How can a helical binder grip a surface where greasy side chains on β-strands lie among lysines and exposed backbone groups? It has to cover the nonpolar atoms without leaving the polar ones short of partners. The target here is a DUF3297 family protein from Siccirubricoccus, and the binder is a 76-residue minibinder that meets it with helices 1 and 4.

Target sequence: MSDTPPDRLSADPSSPFHDAALLERGVGIRFKGVEKNNVEEYCVSEGWVRVSVGKTRDRHGRPLTMKLQGTVEPYFRDAKGE

Starting binder: SNNLSEEEILEFAEALLEAVEETGGDAEKFYRKLRRIALRYGFSERMVRKFFRIYKNAKDKQEFIQRVYDEIEASQ

Computed backbone of the complex, before any changes:
Amino acid sequence: MSDTPPDRLSADPSSPFHDAALLERGVGIRFKGVEKNNVEEYCVSEGWVRVSVGKTRDRHGRPLTMKLQGTVEPYFRDAKGE
Amino acid sequence: SNNLSEEEILEFAEALLEAVEETGGDAEKFYRKLRRIALRYGFSERMVRKFFRIYKNAKDKQEFIQRVYDEIEASQ
Repeated sequence: MSDTPPDRLSADPSSPFHDAALLERGVGIRFKGVEKNNVEEYCVSEGWVRVSVGKTRDRHGRPLTMKLQGTVEPYFRDAKGE
Repeated sequence: SNNLSEEEILEFAEALLEAVEETGGDAEKFYRKLRRIALRYGFSERMVRKFFRIYKNAKDKQEFIQRVYDEIEASQ
């Protein structure tokens, strides 16, 4: 309970929600009850994940993303007790 | 039934983005690729027309794929 990732976290270093130390621990995401890879950002309270779409990039070289609505359950991969 | 999983929707969106890149703004060439891809994923001709309308009206690729995703979710 007390060892869960924050409400919102981003892999984008320019984001105010970026936290390199937390990301280094390994953060897994379950979205709508299913393990989800390729998550660039999530928000539990607002209920969304932002995912990258393949290899396509915007004009600044960043991956295109889509925001998917649903229940988000982040967890640290090194958490004890499963 | 044959509802697409989120992984399949993301694969579809990526395929459409590749088609946008490959056709370089040529709407007729894009429509032909879009139709072929969409029918392969099981979408109706009506849905193909909806996706093409989004393509013509979207400001950029980001808005395009987001609205395509939203349309698919509304249909399922």

Every effect below comes from comparing computer-predicted complexes, so structures and outcomes alike are calculated rather than measured. Each candidate is built from, and judged against, the best design so far. Residues belong to the binder unless assigned to the target.

Problem: What does E6D, in helix 1, do?

Solution: It is expected to enhance affinity greatly and is carried forward. Both acids form a salt bridge with target K32, but aspartate lies against target L68 instead of F31. The shorter side chain may hold the charge in a better position.

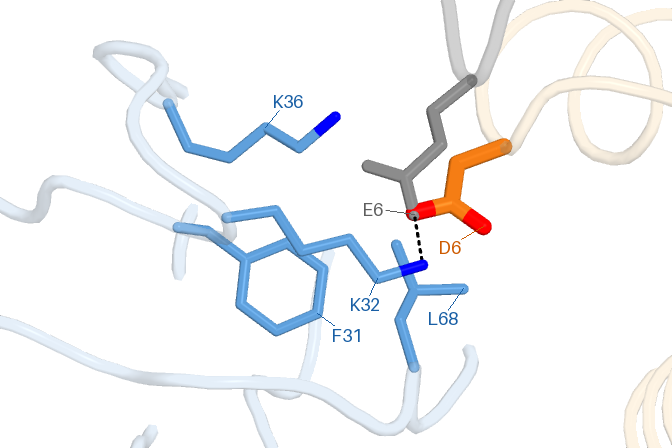
E6D near target F31, K32, K36 and L68, with the old side chain gray, the new one orange and the target blue. Dashes in these pictures mark polar contacts in a single prediction; only those that persist from model to model count as bonds in the text.

Problem: How does D6K/Q62T/Q66W fare?

Solution: The predicted effect is strongly negative, and no reliable binding mode emerges. Lysine replaces the partner of target K32 with a like charge, while both helix 4 glutamines that hydrogen-bond to the target's backbone, at T65 and K67, are gone. Any of these changes could be responsible.

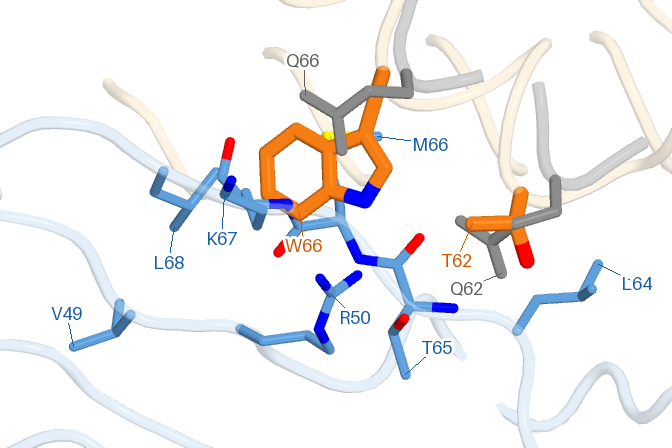
Q66W and Q62T, overlaid on the earlier design's pose, near target L64 through L68.

Problem: What follows from E7D in helix 1?

Solution: It is predicted to be neutral and is not kept. Aspartate gains a salt bridge with target K36, where glutamate had no consistent contact, so an extra ion pair need not pay.

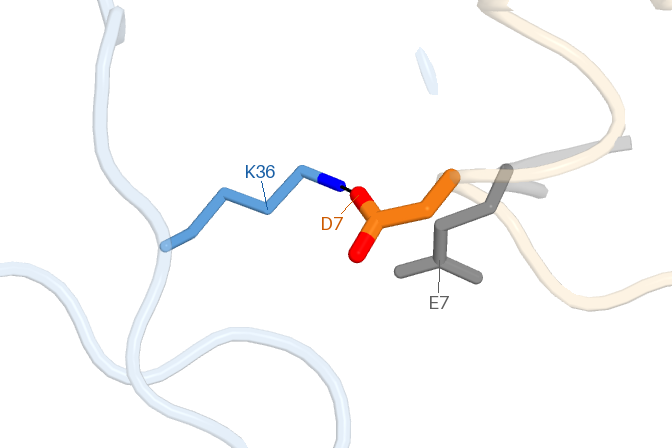
E7D beside target K36.

Problem: What is the effect of A13S/L17E/Y69Q?

Solution: It is expected to reduce affinity sharply, with the binder's placement left uncertain. A13 sat near target V53 and M66, L17 against target T56 and L64, and Y69 against target M66 and L68. Making all three more polar plausibly weakens the nonpolar interface.

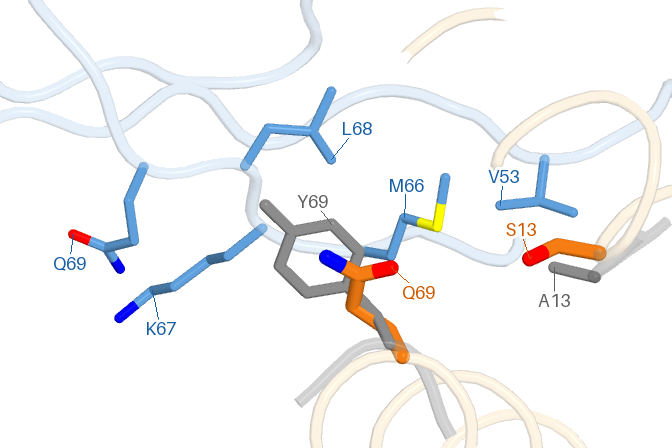
Y69Q and A13S with target V53, M66, L68 and Q69.

Problem: How does L10V, in helix 1, compare?

Solution: It is predicted to be beneficial and is kept. Leucine pressed on target V51 and M66, whereas valine only grazes these and their neighbours. E14 gains contact with target V53 and a hydrogen bond to the backbone of target G54, suggesting that less bulk lets the helix settle.

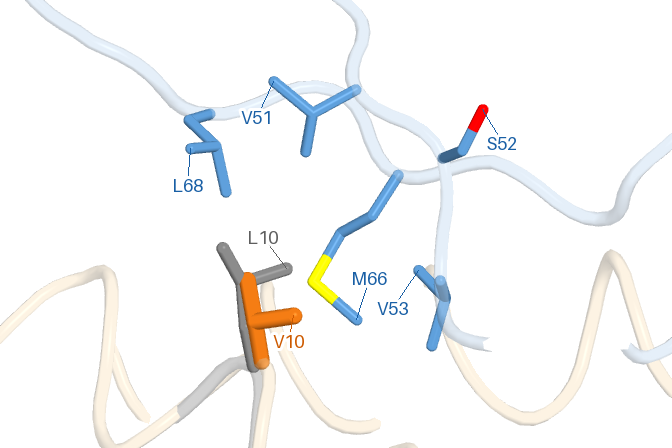
L10V among target V51, S52, V53, M66 and L68.

Problem: What about K29R, in helix 2?

Solution: No real change is predicted, and K29 stays. Both side chains are positive, and neither engages the target consistently.

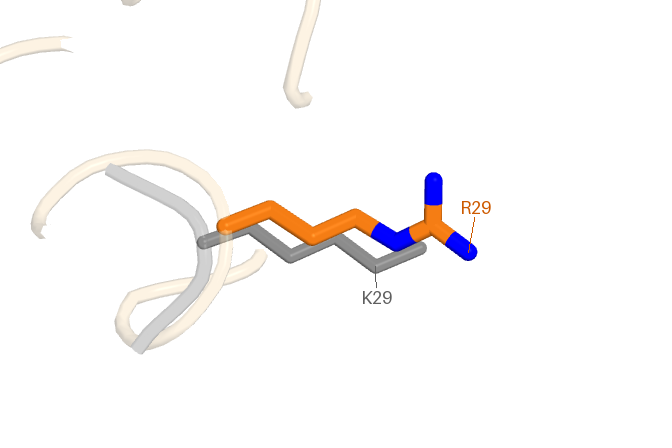
K29R, with no target residue near enough to draw.

Problem: What does E7D do alongside V10?

Solution: The predicted effect is again neutral, so E7 remains. The salt bridge with target K36 appears once more, while D6 loses contact with target L68.

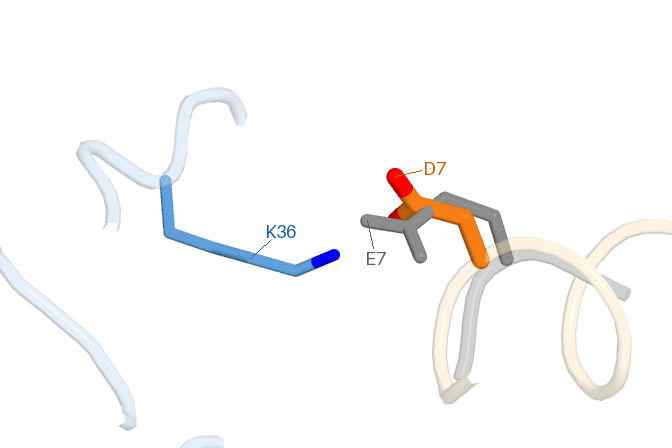
E7D and target K36.

Problem: How does I9P affect the design?

Solution: It is predicted to be severely damaging. Either residue only brushes target M66, but D6 loses both target K32 and L68. Proline lacks a backbone NH and probably distorts helix 1, which new nonpolar contacts elsewhere do not offset.

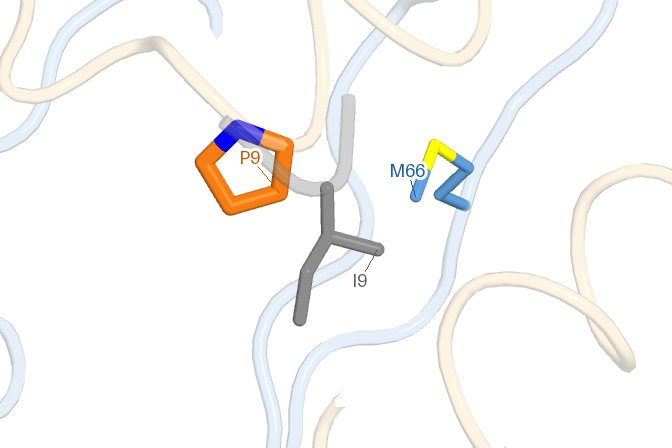
I9P next to target M66.

Problem: What results from N2P/I65V/Y69H?

Solution: The combination is expected to reduce affinity. Position 2, in a loop, has no lasting target contact. V65 loses isoleucine's packing on target V53 and only skims target T65 and M66. H69 keeps target M66 but loses tyrosine's contact with target L68 and its hydrogen bond to the backbone of target Q69. Thinner packing may explain the decline.

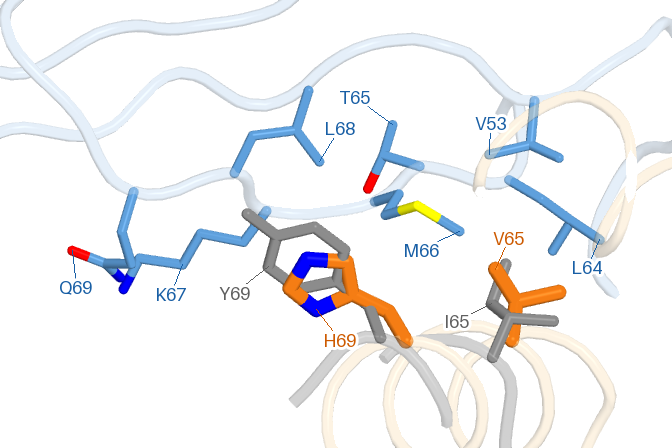
Y69H and I65V facing target V53 and L64 through Q69.

Problem: What results from E14A/I65V/Y69H?

Solution: This set is predicted to be tolerated, without a gain, and is not kept. A14 retains target V53 but loses the hydrogen bond to target G54, and H69 again touches only target M66. Here V65 keeps both target V53 and M66, which may account for the milder outcome. The shared I65V/Y69H pair is thus not always costly.

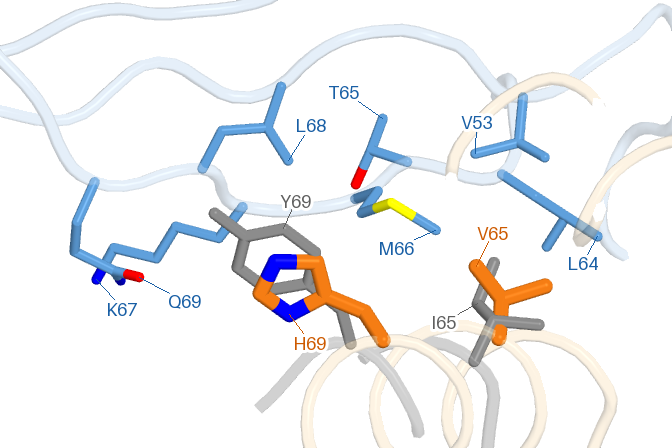
I65V and Y69H with target V53, M66, L68 and Q69.

Problem: What happens with D6G?

Solution: The predicted effect is strongly negative. Glycine gives up both the salt bridge with target K32 and the contact with target L68, and its flexibility may also loosen the helix.

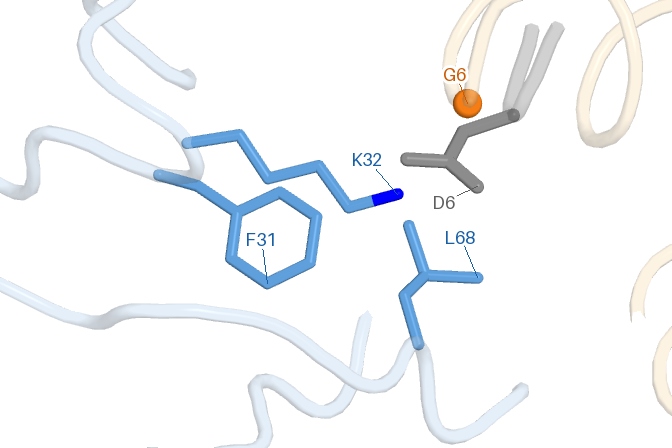
D6G near target F31, K32 and L68.

Problem: How does I9L/L17F/Q62F fare?

Solution: It is predicted to be highly deleterious. L9, like isoleucine, merely grazes target M66. F17 adds target T56 to its contact with L64, and F62 reaches target D58 and R59 but cannot keep glutamine's hydrogen bond to the backbone of target T65. E14 also loses target G54. The new aromatic contacts seem a poor trade for these bonds.

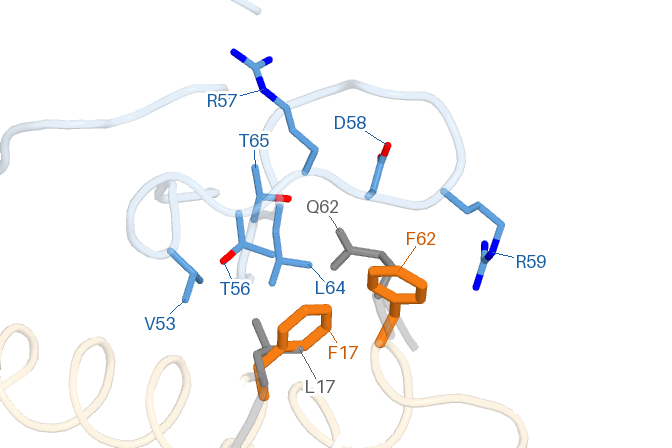
Q62F and L17F near target T56, D58, R59, L64 and T65.

Problem: What does E7A/A13G/L17Y do?

Solution: Expected affinity falls steeply. A7 skims target K36, G13 stays near target V53 and M66, and Y17 adds target T56. Meanwhile E14 loses its bond to target G54, K61 leaves target L64, and I65 leaves target V53. A ring at 17 may shift the binder, or glycine may weaken the helix; the causes are not separated.

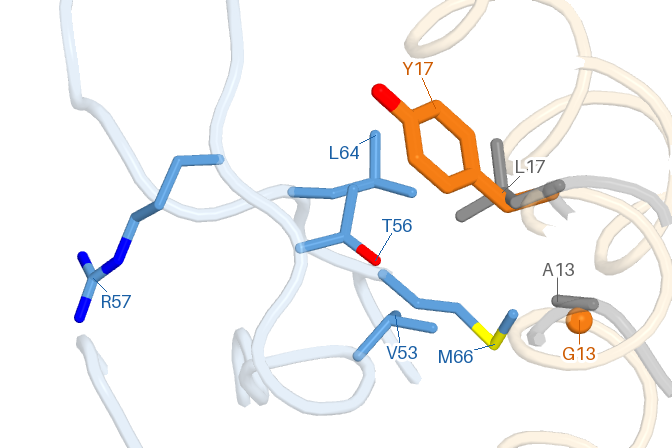
L17Y and A13G with target V53, T56, L64 and M66.

Problem: What is the effect of V10K?

Solution: It is predicted to be very damaging. Lysine rests on target M66, while I65 loses that residue and Q66 loses its packing on target K67. A long, charged side chain probably suits this nonpolar patch poorly.

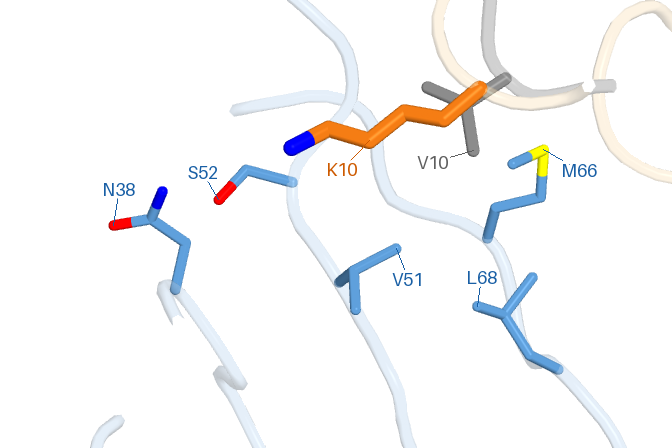
V10K near target V51, S52, M66 and L68.

Problem: How does A15D/K61L/E71H compare?

Solution: It is predicted to be advantageous, and all three mutations are kept. Positions 15 and 71 make no regular target contact before or after. K61 lay against target L64; leucine only lightly touches target T56 and L64, while I65 gains packing on the latter. That rearrangement may help, but no single mutation can be credited.

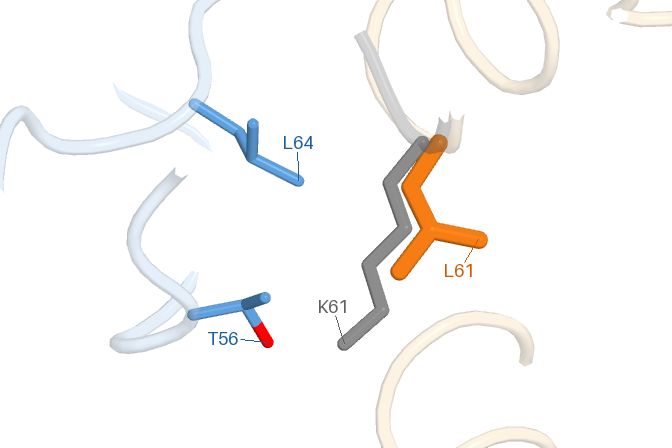
K61L beside target T56 and L64.

Problem: What follows from D6L?

Solution: It is expected to reduce affinity greatly. Leucine packs against target F31 and L68 but cannot pair with target K32. Together with the glycine result, this suggests that the charge matters more here than nonpolar contact.

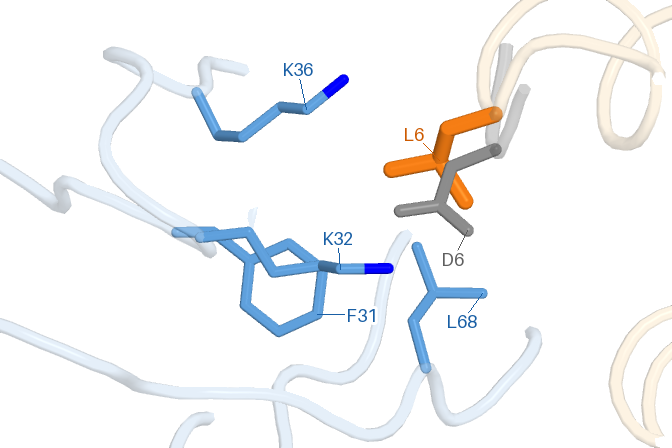
D6L among target F31, K32, K36 and L68.

Problem: What does L61I, in helix 4, do?

Solution: The predicted effect is strongly negative. Isoleucine packs on target L64 and E21 gains a hydrogen bond to target T56, but D6 loses target L68, E7 loses a salt bridge with target K36, and Q62 loses target L64. Branching close to the backbone may shift the fit, though the contacts do not clearly explain so large a drop.

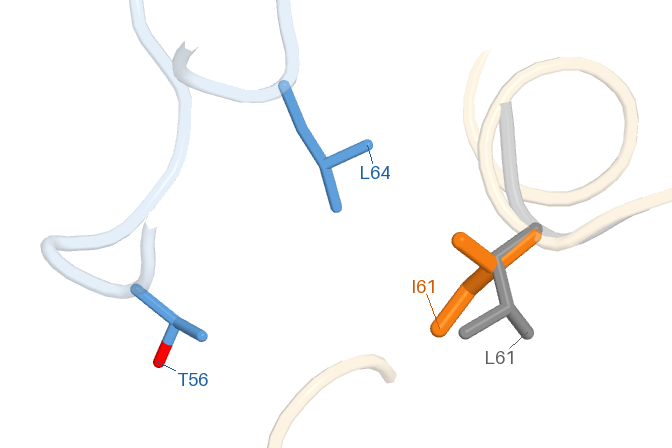
L61I beside target T56 and L64.

The best design overall carries E6D/L10V/A15D/K61L/E71H. It is predicted to bind far better than the starting design, with a confidently modelled interface.

Final binder: SNNLSDEEIVEFAEDLLEAVEETGGDAEKFYRKLRRIALRYGFSERMVRKFFRIYKNAKDLQEFIQRVYDHIEASQ

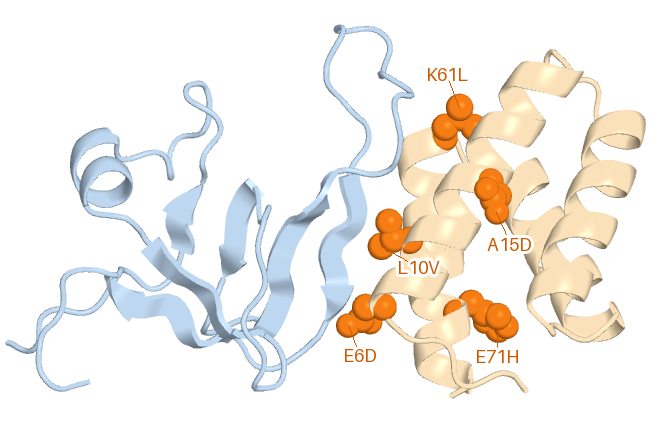
The final complex, with the target pale blue, the binder pale orange and side chains that differ from the start as orange spheres.

For this target, the predictions favor an acid at binder position 6, preferably aspartate, to pair with target K32. Either acid at 7 can reach target K36. Position 10 does best with a small nonpolar valine, while L17, I65 and Y69 cover the patch formed by target V53, L64, M66 and L68. At 61, leucine is clearly preferred to isoleucine. E14, Q62, Q66 and Y69 hydrogen-bond to the target's backbone at G54, T65, K67 and Q69, respectively, although one candidate tolerates changes at 14, 65 and 69.

The predictions argue against removing the acid at 6, placing proline at 9 or putting lysine at 10. On the weaker evidence of combined mutations, they also disfavor aromatic or charged residues at 17 and replacing the glutamines at 62 and 66.